# Side-chain mutations in a minibinder against the flagellar protein FliS

The target is the bacterial flagellar protein FliS.

Target sequence: MANAYGKARQRFVEQEIMNAPVQKLVLMVYDLIITSLQKGDIFKARSAIKELIDGLDFENGGEVAKNLMSLYEYAYRLIGENQIEEASKVFEELREAWVQAFFPNGY

Starting minibinder sequence: MTRRERRRLRRVRRRKAFLFRQLIDYASGNGPDITDEEANEMVREYAELLEEQFELERKEAAQ

The two are predicted to dock like this:
């Protein structure tokens, strides 16, 4: 049986592996929003932002979930104000940060 | 939007919700043992369903 140190490392590695598909899902939605904004598909971009908001876990996500909510709402408002380039920049920056946080060796 | 399309939208939403729950359970360690490849396939299916959901919803909004 692994000692307590070995067991703790194993749980950390298993958690990281088990989270990756959900983190890829988030990247997919970010890419969908960016592409939709580039094509002028405002309906799809707004719909995709709503999916992100609906998927936030405030009970377990804490301050990160609150910060993401604020950014998503800000971008949603920018789109409604026809500030498409600024909204796209929000998601381009979010995408880059997300890749660095969860896929440091590449996505 | 037709009655057939409305039924399809309901099915798309149900399947998407099921996939999301499976992926959350997988990420939390509370679901069946599936491989990363199987989970990635669920992500791909989710993406396809999301696109279909948005197109059906767009049609609904145009009524």
């Amino acid at each position: 049986m692994a000692n307590a140190y070995g067991k703790a490392r194993q749980r950390f590695v298993e958690q990281e592996i088990m989270n990756a598909p959900v983190q890829k899902l988030v990247l997919m939605v970010y890419d969908l929003i960016i592409t939709s904004l580039q094509k002028g598909d405002i309906f799809k971009a707004r719909s995709a932002i709503k999916e992100l908001i609906d998927g936030l876990d405030f009970e377990n996500g804490g301050e990160v979930a609150k910060n993401l909510m604020s950014l998503y709402e800000y971008a949603y408002r920018l789109i409604g104000e026809n500030q498409i380039e600024e909204a796209s920049k929000v998601f381009e920056e979010l995408r880059e940060a997300w890749v660095q946080a969860f896929f440091p060796n590449g996505y | 939007m037709t009655r057939r399309e409305r039924r399809r939208l309901r099915r798309v939403r149900r399947r998407k919700a099921f996939l999301f729950r499976q992926l959350i359970d997988y990420a939390s360690g509370n679901g069946p043992d599936i491989t990363d490849e199987e989970a990635n396939e669920m992500v791909r299916e989710y993406a396809e369903l999301l696109e279909e959901q948005f197109e059906l919803e767009r049609k609904e909004a145009a009524q």

All structures and binding outcomes described here are computed predictions, untested by experiment.

## 1. E57V

With E57V, the binder is predicted to hold the target far less firmly than the starting design does. Glu57, on the binder's second helix, lies against Phe43 of FliS, whereas the valine variant cannot be placed reliably on the target. The shorter side chain may fail to reach the ring, or may destabilize the helix.

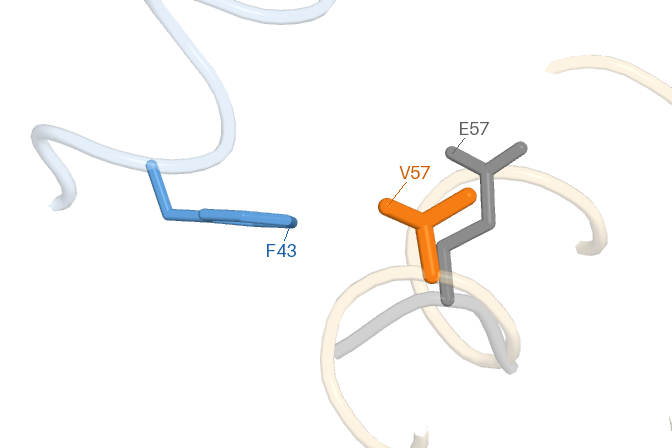
The E57V mutation beside target Phe43, with the old side chain in gray, the new one in orange and the target in blue. Throughout, dashed lines are the polar contacts of just the one model drawn; a bond that most other predictions lack is treated as absent in the text.

## 2. R58E

As a variant of the starting design, R58E is a much weaker predicted binder. The binder's Arg58 forms a salt bridge with target Asp41 and rests on Phe43, although it also sits near the positive charge of target Lys44. The mutant yields no dependable complex. Glutamate presumably turns the attraction to Asp41 into repulsion, outweighing any benefit near Lys44.

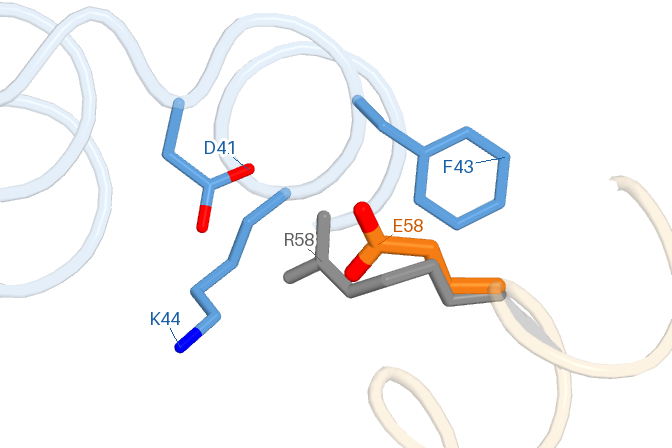
R58E with target Asp41, Phe43 and Lys44.

## 3. F54W

F54W is expected to leave the binder attached far less tightly. Phe54, on the binder's second helix, fits among target Leu32, Lys44, Ser47, Ala48 and Glu51. The larger tryptophan ring may crowd this site, though the variant has no trustworthy bound model in which to check.

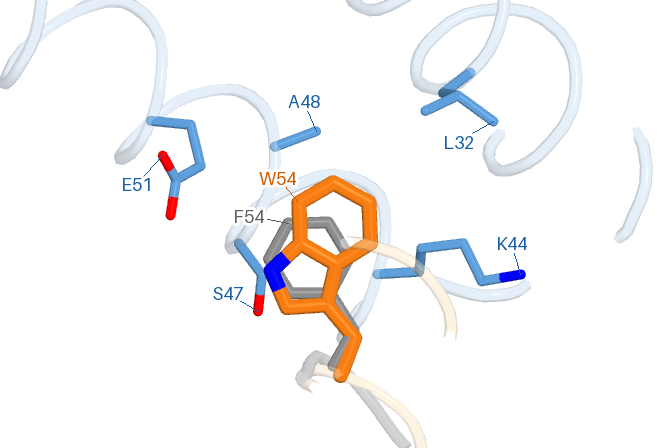
F54W among target Leu32, Lys44, Ser47, Ala48 and Glu51.

## 4. V43N and Q53W

With V43N and Q53W, the design ranks far below the starting one in predicted binding. On the binder's second helix, Val43 covers target Pro21 and Leu25, while Gln53 hydrogen-bonds to target Glu51. No reliable binding mode emerges for the double mutant. Asparagine would put a polar amide on a nonpolar patch, and tryptophan would replace a hydrogen-bonding amide with a bulky ring. Either or both could be responsible.

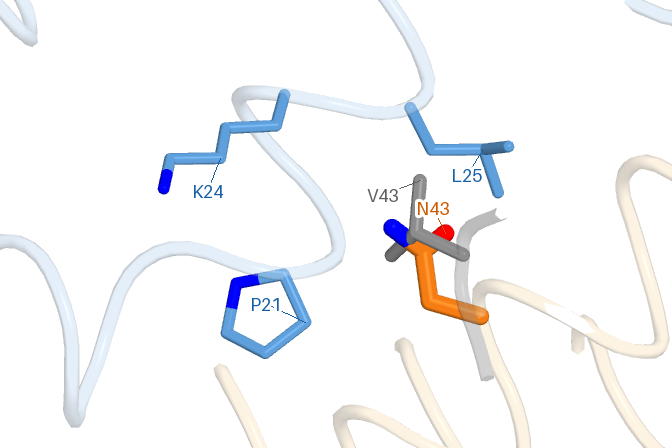
V43N near target Pro21, Lys24 and Leu25.

## 5. F54L

With F54L, computed binding comes out much weaker than for the starting design, which is still the best design so far. Leucine keeps binder position 54 hydrophobic, yet the variant finds no convincing position on FliS. Hydrophobicity alone therefore seems insufficient to replace the ring's contacts around target Leu32, Lys44 and Ala48.

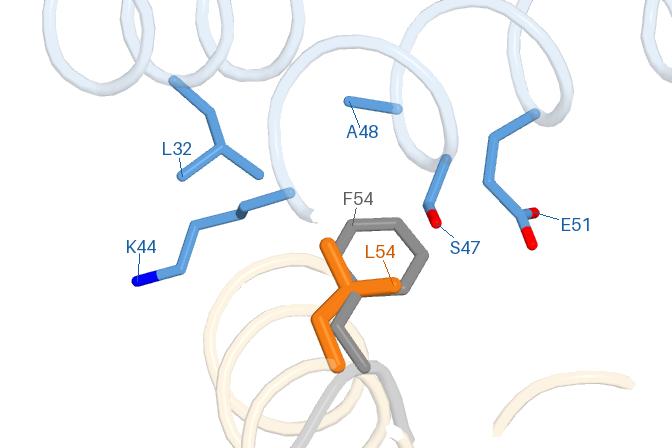
F54L among target Leu32, Lys44, Ser47, Ala48 and Glu51.

## 6. S28N and F54I

With S28N and F54I, the binder is predicted to hold the target more firmly, and both mutations are carried forward. Binder position 28, on the first helix, makes no lasting target contact as either serine or asparagine. Ile54 keeps the contacts with target Lys44 and Ser47, gives up Leu32, Ala48 and Glu51, and adds Phe43. Meanwhile, the binder's Tyr46 settles against target Glu51 and hydrogen-bonds to it in place of the binder's Gln53.

Since leucine is the same size and fares poorly, isoleucine's branching close to the backbone may be what suits this site. Neither mutation is tried alone, however, so the credit cannot be assigned.

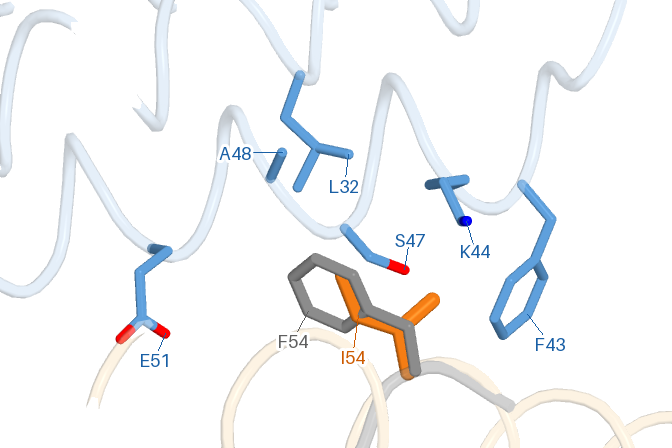
F54I with target Leu32, Phe43, Lys44, Ser47, Ala48 and Glu51.

## 7. V43L

As a variant of the best design so far, V43L is modelled as a weaker binder. The binder's Val43 touches target Pro21 and Leu25; leucine keeps Leu25 but exchanges Pro21 for Lys24. This suggests that the compact valine fits better beside the proline ring, and it is retained.

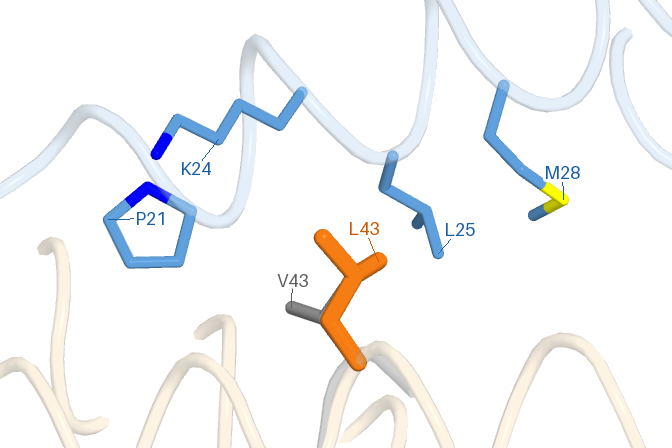
V43L near target Pro21, Lys24, Leu25 and Met28.

## 8. E55K

E55K is expected to leave the design bound much less tightly. Glu55, on the binder's second helix, forms a salt bridge with target Lys44 while lying near the negative Asp41 of FliS. Lysine makes no persistent contact with either. The lost salt bridge, perhaps compounded by repulsion from Lys44, is the likely cause.

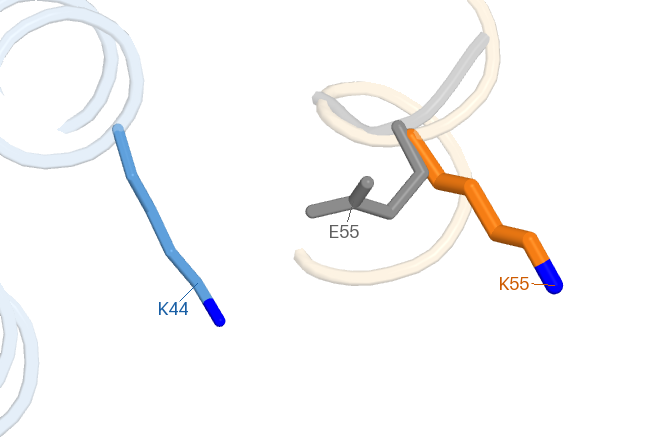
E55K beside target Lys44.

## 9. F20W

With F20W, the design ranks above the best design so far in predicted binding, and replaces it. Phe20, on the binder's first helix, only grazes target Gly55, whereas tryptophan lies against both Gly55 and Leu25. Glycine has no side chain, so it plausibly leaves room for the broader ring. Elsewhere, the binder's Lys16 gains packing against target Glu51, and the binder's Glu55 is no longer close to the like charge of target Asp41.

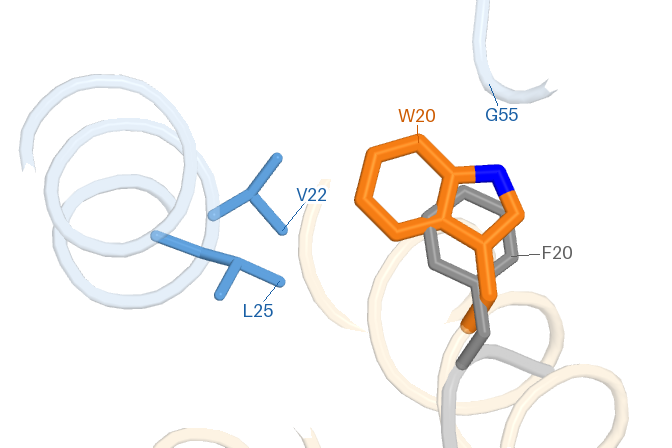
F20W with target Val22, Leu25 and Gly55.

## 10. A47Y

With A47Y, computed binding comes out stronger than for the best design so far, and the mutation is kept. Ala47, on the binder's second helix, scarcely reaches target Met28. Tyrosine spans Leu25, Met28 and Leu32 of FliS, apparently covering a hydrophobic surface that a methyl group leaves open. The binder's Leu23 also meets target Val22, while its Lys16 loses the packing gained in the previous step.

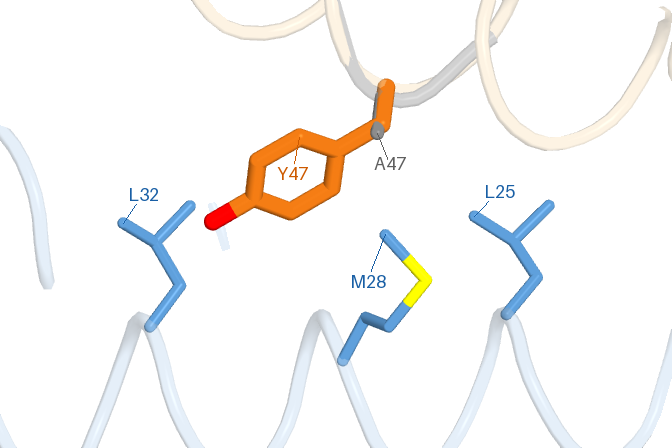
A47Y with target Leu25, Met28 and Leu32.

## 11. Y47E

With Y47E, the binder is predicted to grip the target far less firmly. Glutamate retains the contact with target Met28 but loses Leu25 and Leu32, and its charge is probably ill suited to this nonpolar surface. The effects spread: binder Leu23 leaves target Val22, and binder Glu55 loses its salt bridge with target Lys44. The binder's Arg58 is no longer close to that lysine, but any relief from repulsion does not compensate.

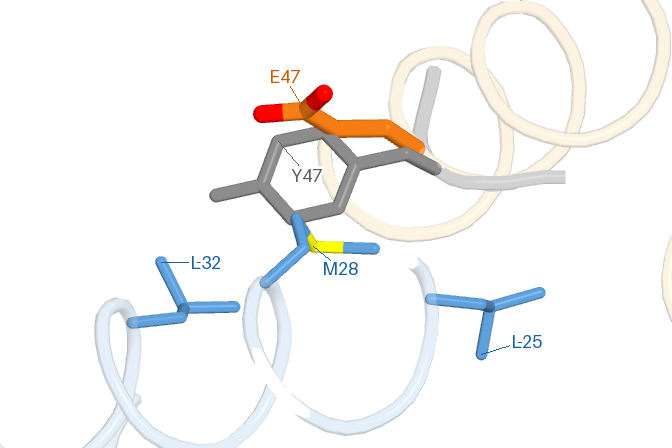
Y47E with target Leu25, Met28 and Leu32.

## 12. Y46W

The Y46W variant is modelled as about as effective a binder as the best design so far, and is not adopted. Both rings at binder position 46 rest on target Leu25. Tryptophan gives up the hydrogen bond to target Glu51 and reaches target Val29, so added packing may offset the lost polar contact.

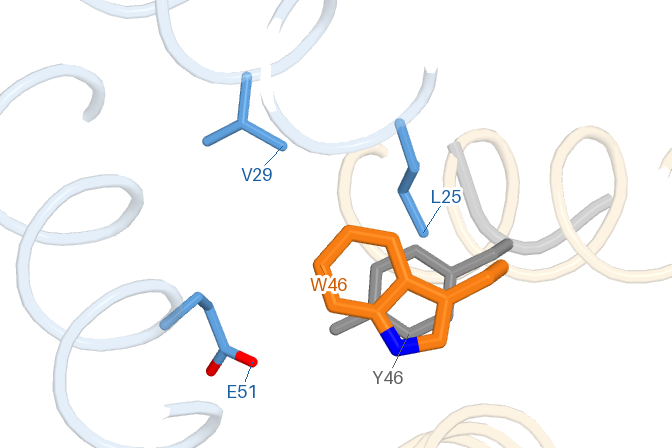
Y46W near target Leu25, Val29 and Glu51.

## 13. E51K

E51K is expected to leave the design bound about as tightly as before, and is not carried forward. The binder's own Glu51 forms a salt bridge with target Lys44 in the starting design, but by this step it only brushes Lys44 and Leu32. Lysine makes no stable target contact. The charge reversal is presumably tolerated because little interaction remains to be lost.

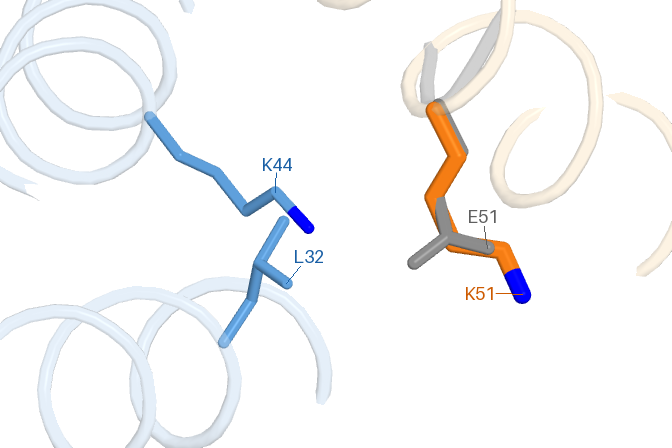
The binder's E51K mutation near target Leu32 and Lys44.

## 14. Y46F

With Y46F, the design ranks alongside the best design so far in predicted binding, and tyrosine stays. Phenylalanine lacks the hydroxyl that hydrogen-bonds to target Glu51, but its ring touches both that residue and target Leu25. Together with Y46W, this suggests that ring packing matters more here than the hydrogen bond.

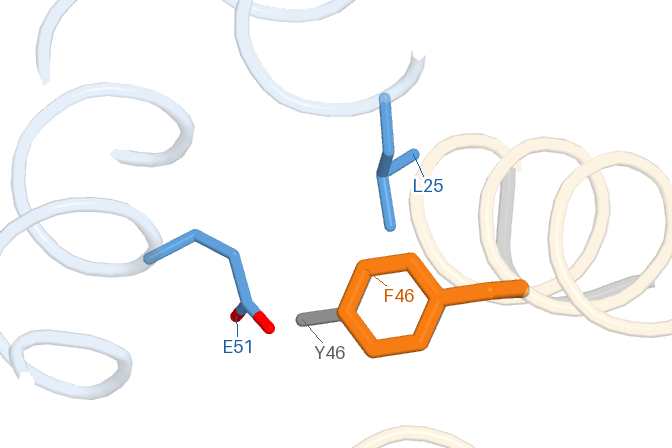
Y46F with target Leu25 and Glu51.

## 15. I24M

With I24M, computed binding comes out about equal to that of the best design so far, which is unchanged. Ile24, on the binder's first helix, makes glancing contact with target Val22 and Asp57, while methionine sits more fully against Asp57, a loop residue. However, binder Trp20 loses a hydrogen bond to the backbone of target Gly55, and binder Ala27 parts from target Asn19. These gains and losses may cancel.

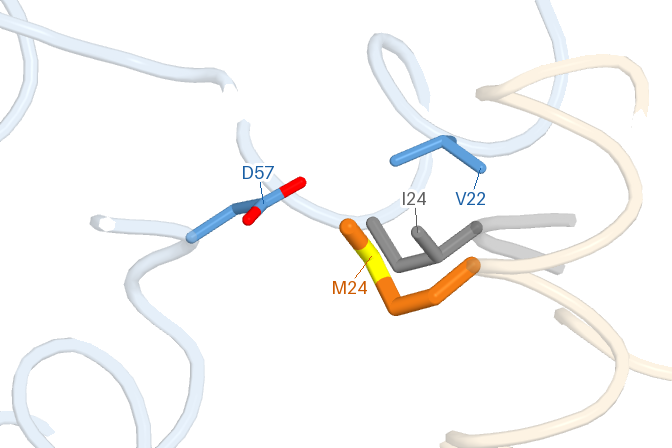
I24M near target Val22 and Asp57.

## 16. E51K and A61T

With E51K and A61T, the binder is predicted to hold the target about as firmly, and neither mutation is kept. Binder position 51 again loses its faint contacts with target Leu32 and Lys44. Near the binder's C-terminus, Ala61 rests on target Phe43, which threonine only skims. Binder Leu23 and Ala27 also lose touch with target Val22 and Asn19, respectively. The contacts do not explain why these losses cost so little.

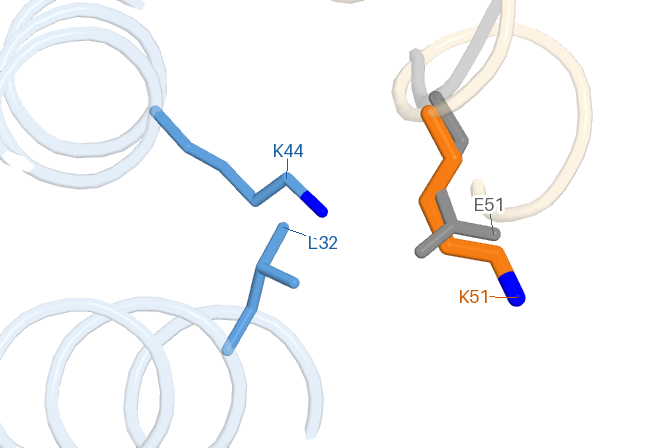
E51K in the double mutant, with target Leu32 and Lys44.

## The final design and what FliS favors

The best design overall is that of step 10. It carries F20W, S28N, A47Y and F54I, has a confidently modelled interface, and ranks far above the starting design in predicted binding.

Final sequence: MTRRERRRLRRVRRRKAFLWRQLIDYANGNGPDITDEEANEMVREYYELLEEQIELERKEAAQ

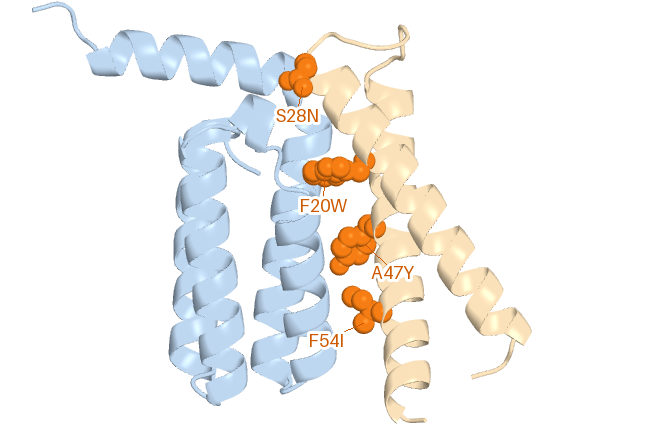
The whole final complex, with FliS in pale blue, the binder in pale orange and the side chains that differ from the start as orange spheres.

The predictions favor a binder that covers the hydrophobic surface running from Pro21 to Leu32 of FliS. Large aromatic side chains help where there appears to be room: tryptophan at binder position 20, over target Leu25 and Gly55, and tyrosine at 47, across target Leu25, Met28 and Leu32. Binder position 46 accepts tyrosine, phenylalanine or tryptophan. Shape seems more restrictive at 43, where valine is preferred to leucine, and at 54, where the best result comes with isoleucine, tried only alongside S28N.

Around target Asp41, Phe43 and Lys44, the predictions favor keeping the binder's Glu55 and Arg58 as salt-bridge partners and its Glu57 against the ring. Binder positions 24, 51 and 61 tolerate the mutations tried without gaining from them. The changes to avoid, by these predictions, are charge reversal at 55 or 58, glutamate at 47, valine at 57, leucine or tryptophan at 54, and the combination of V43N with Q53W.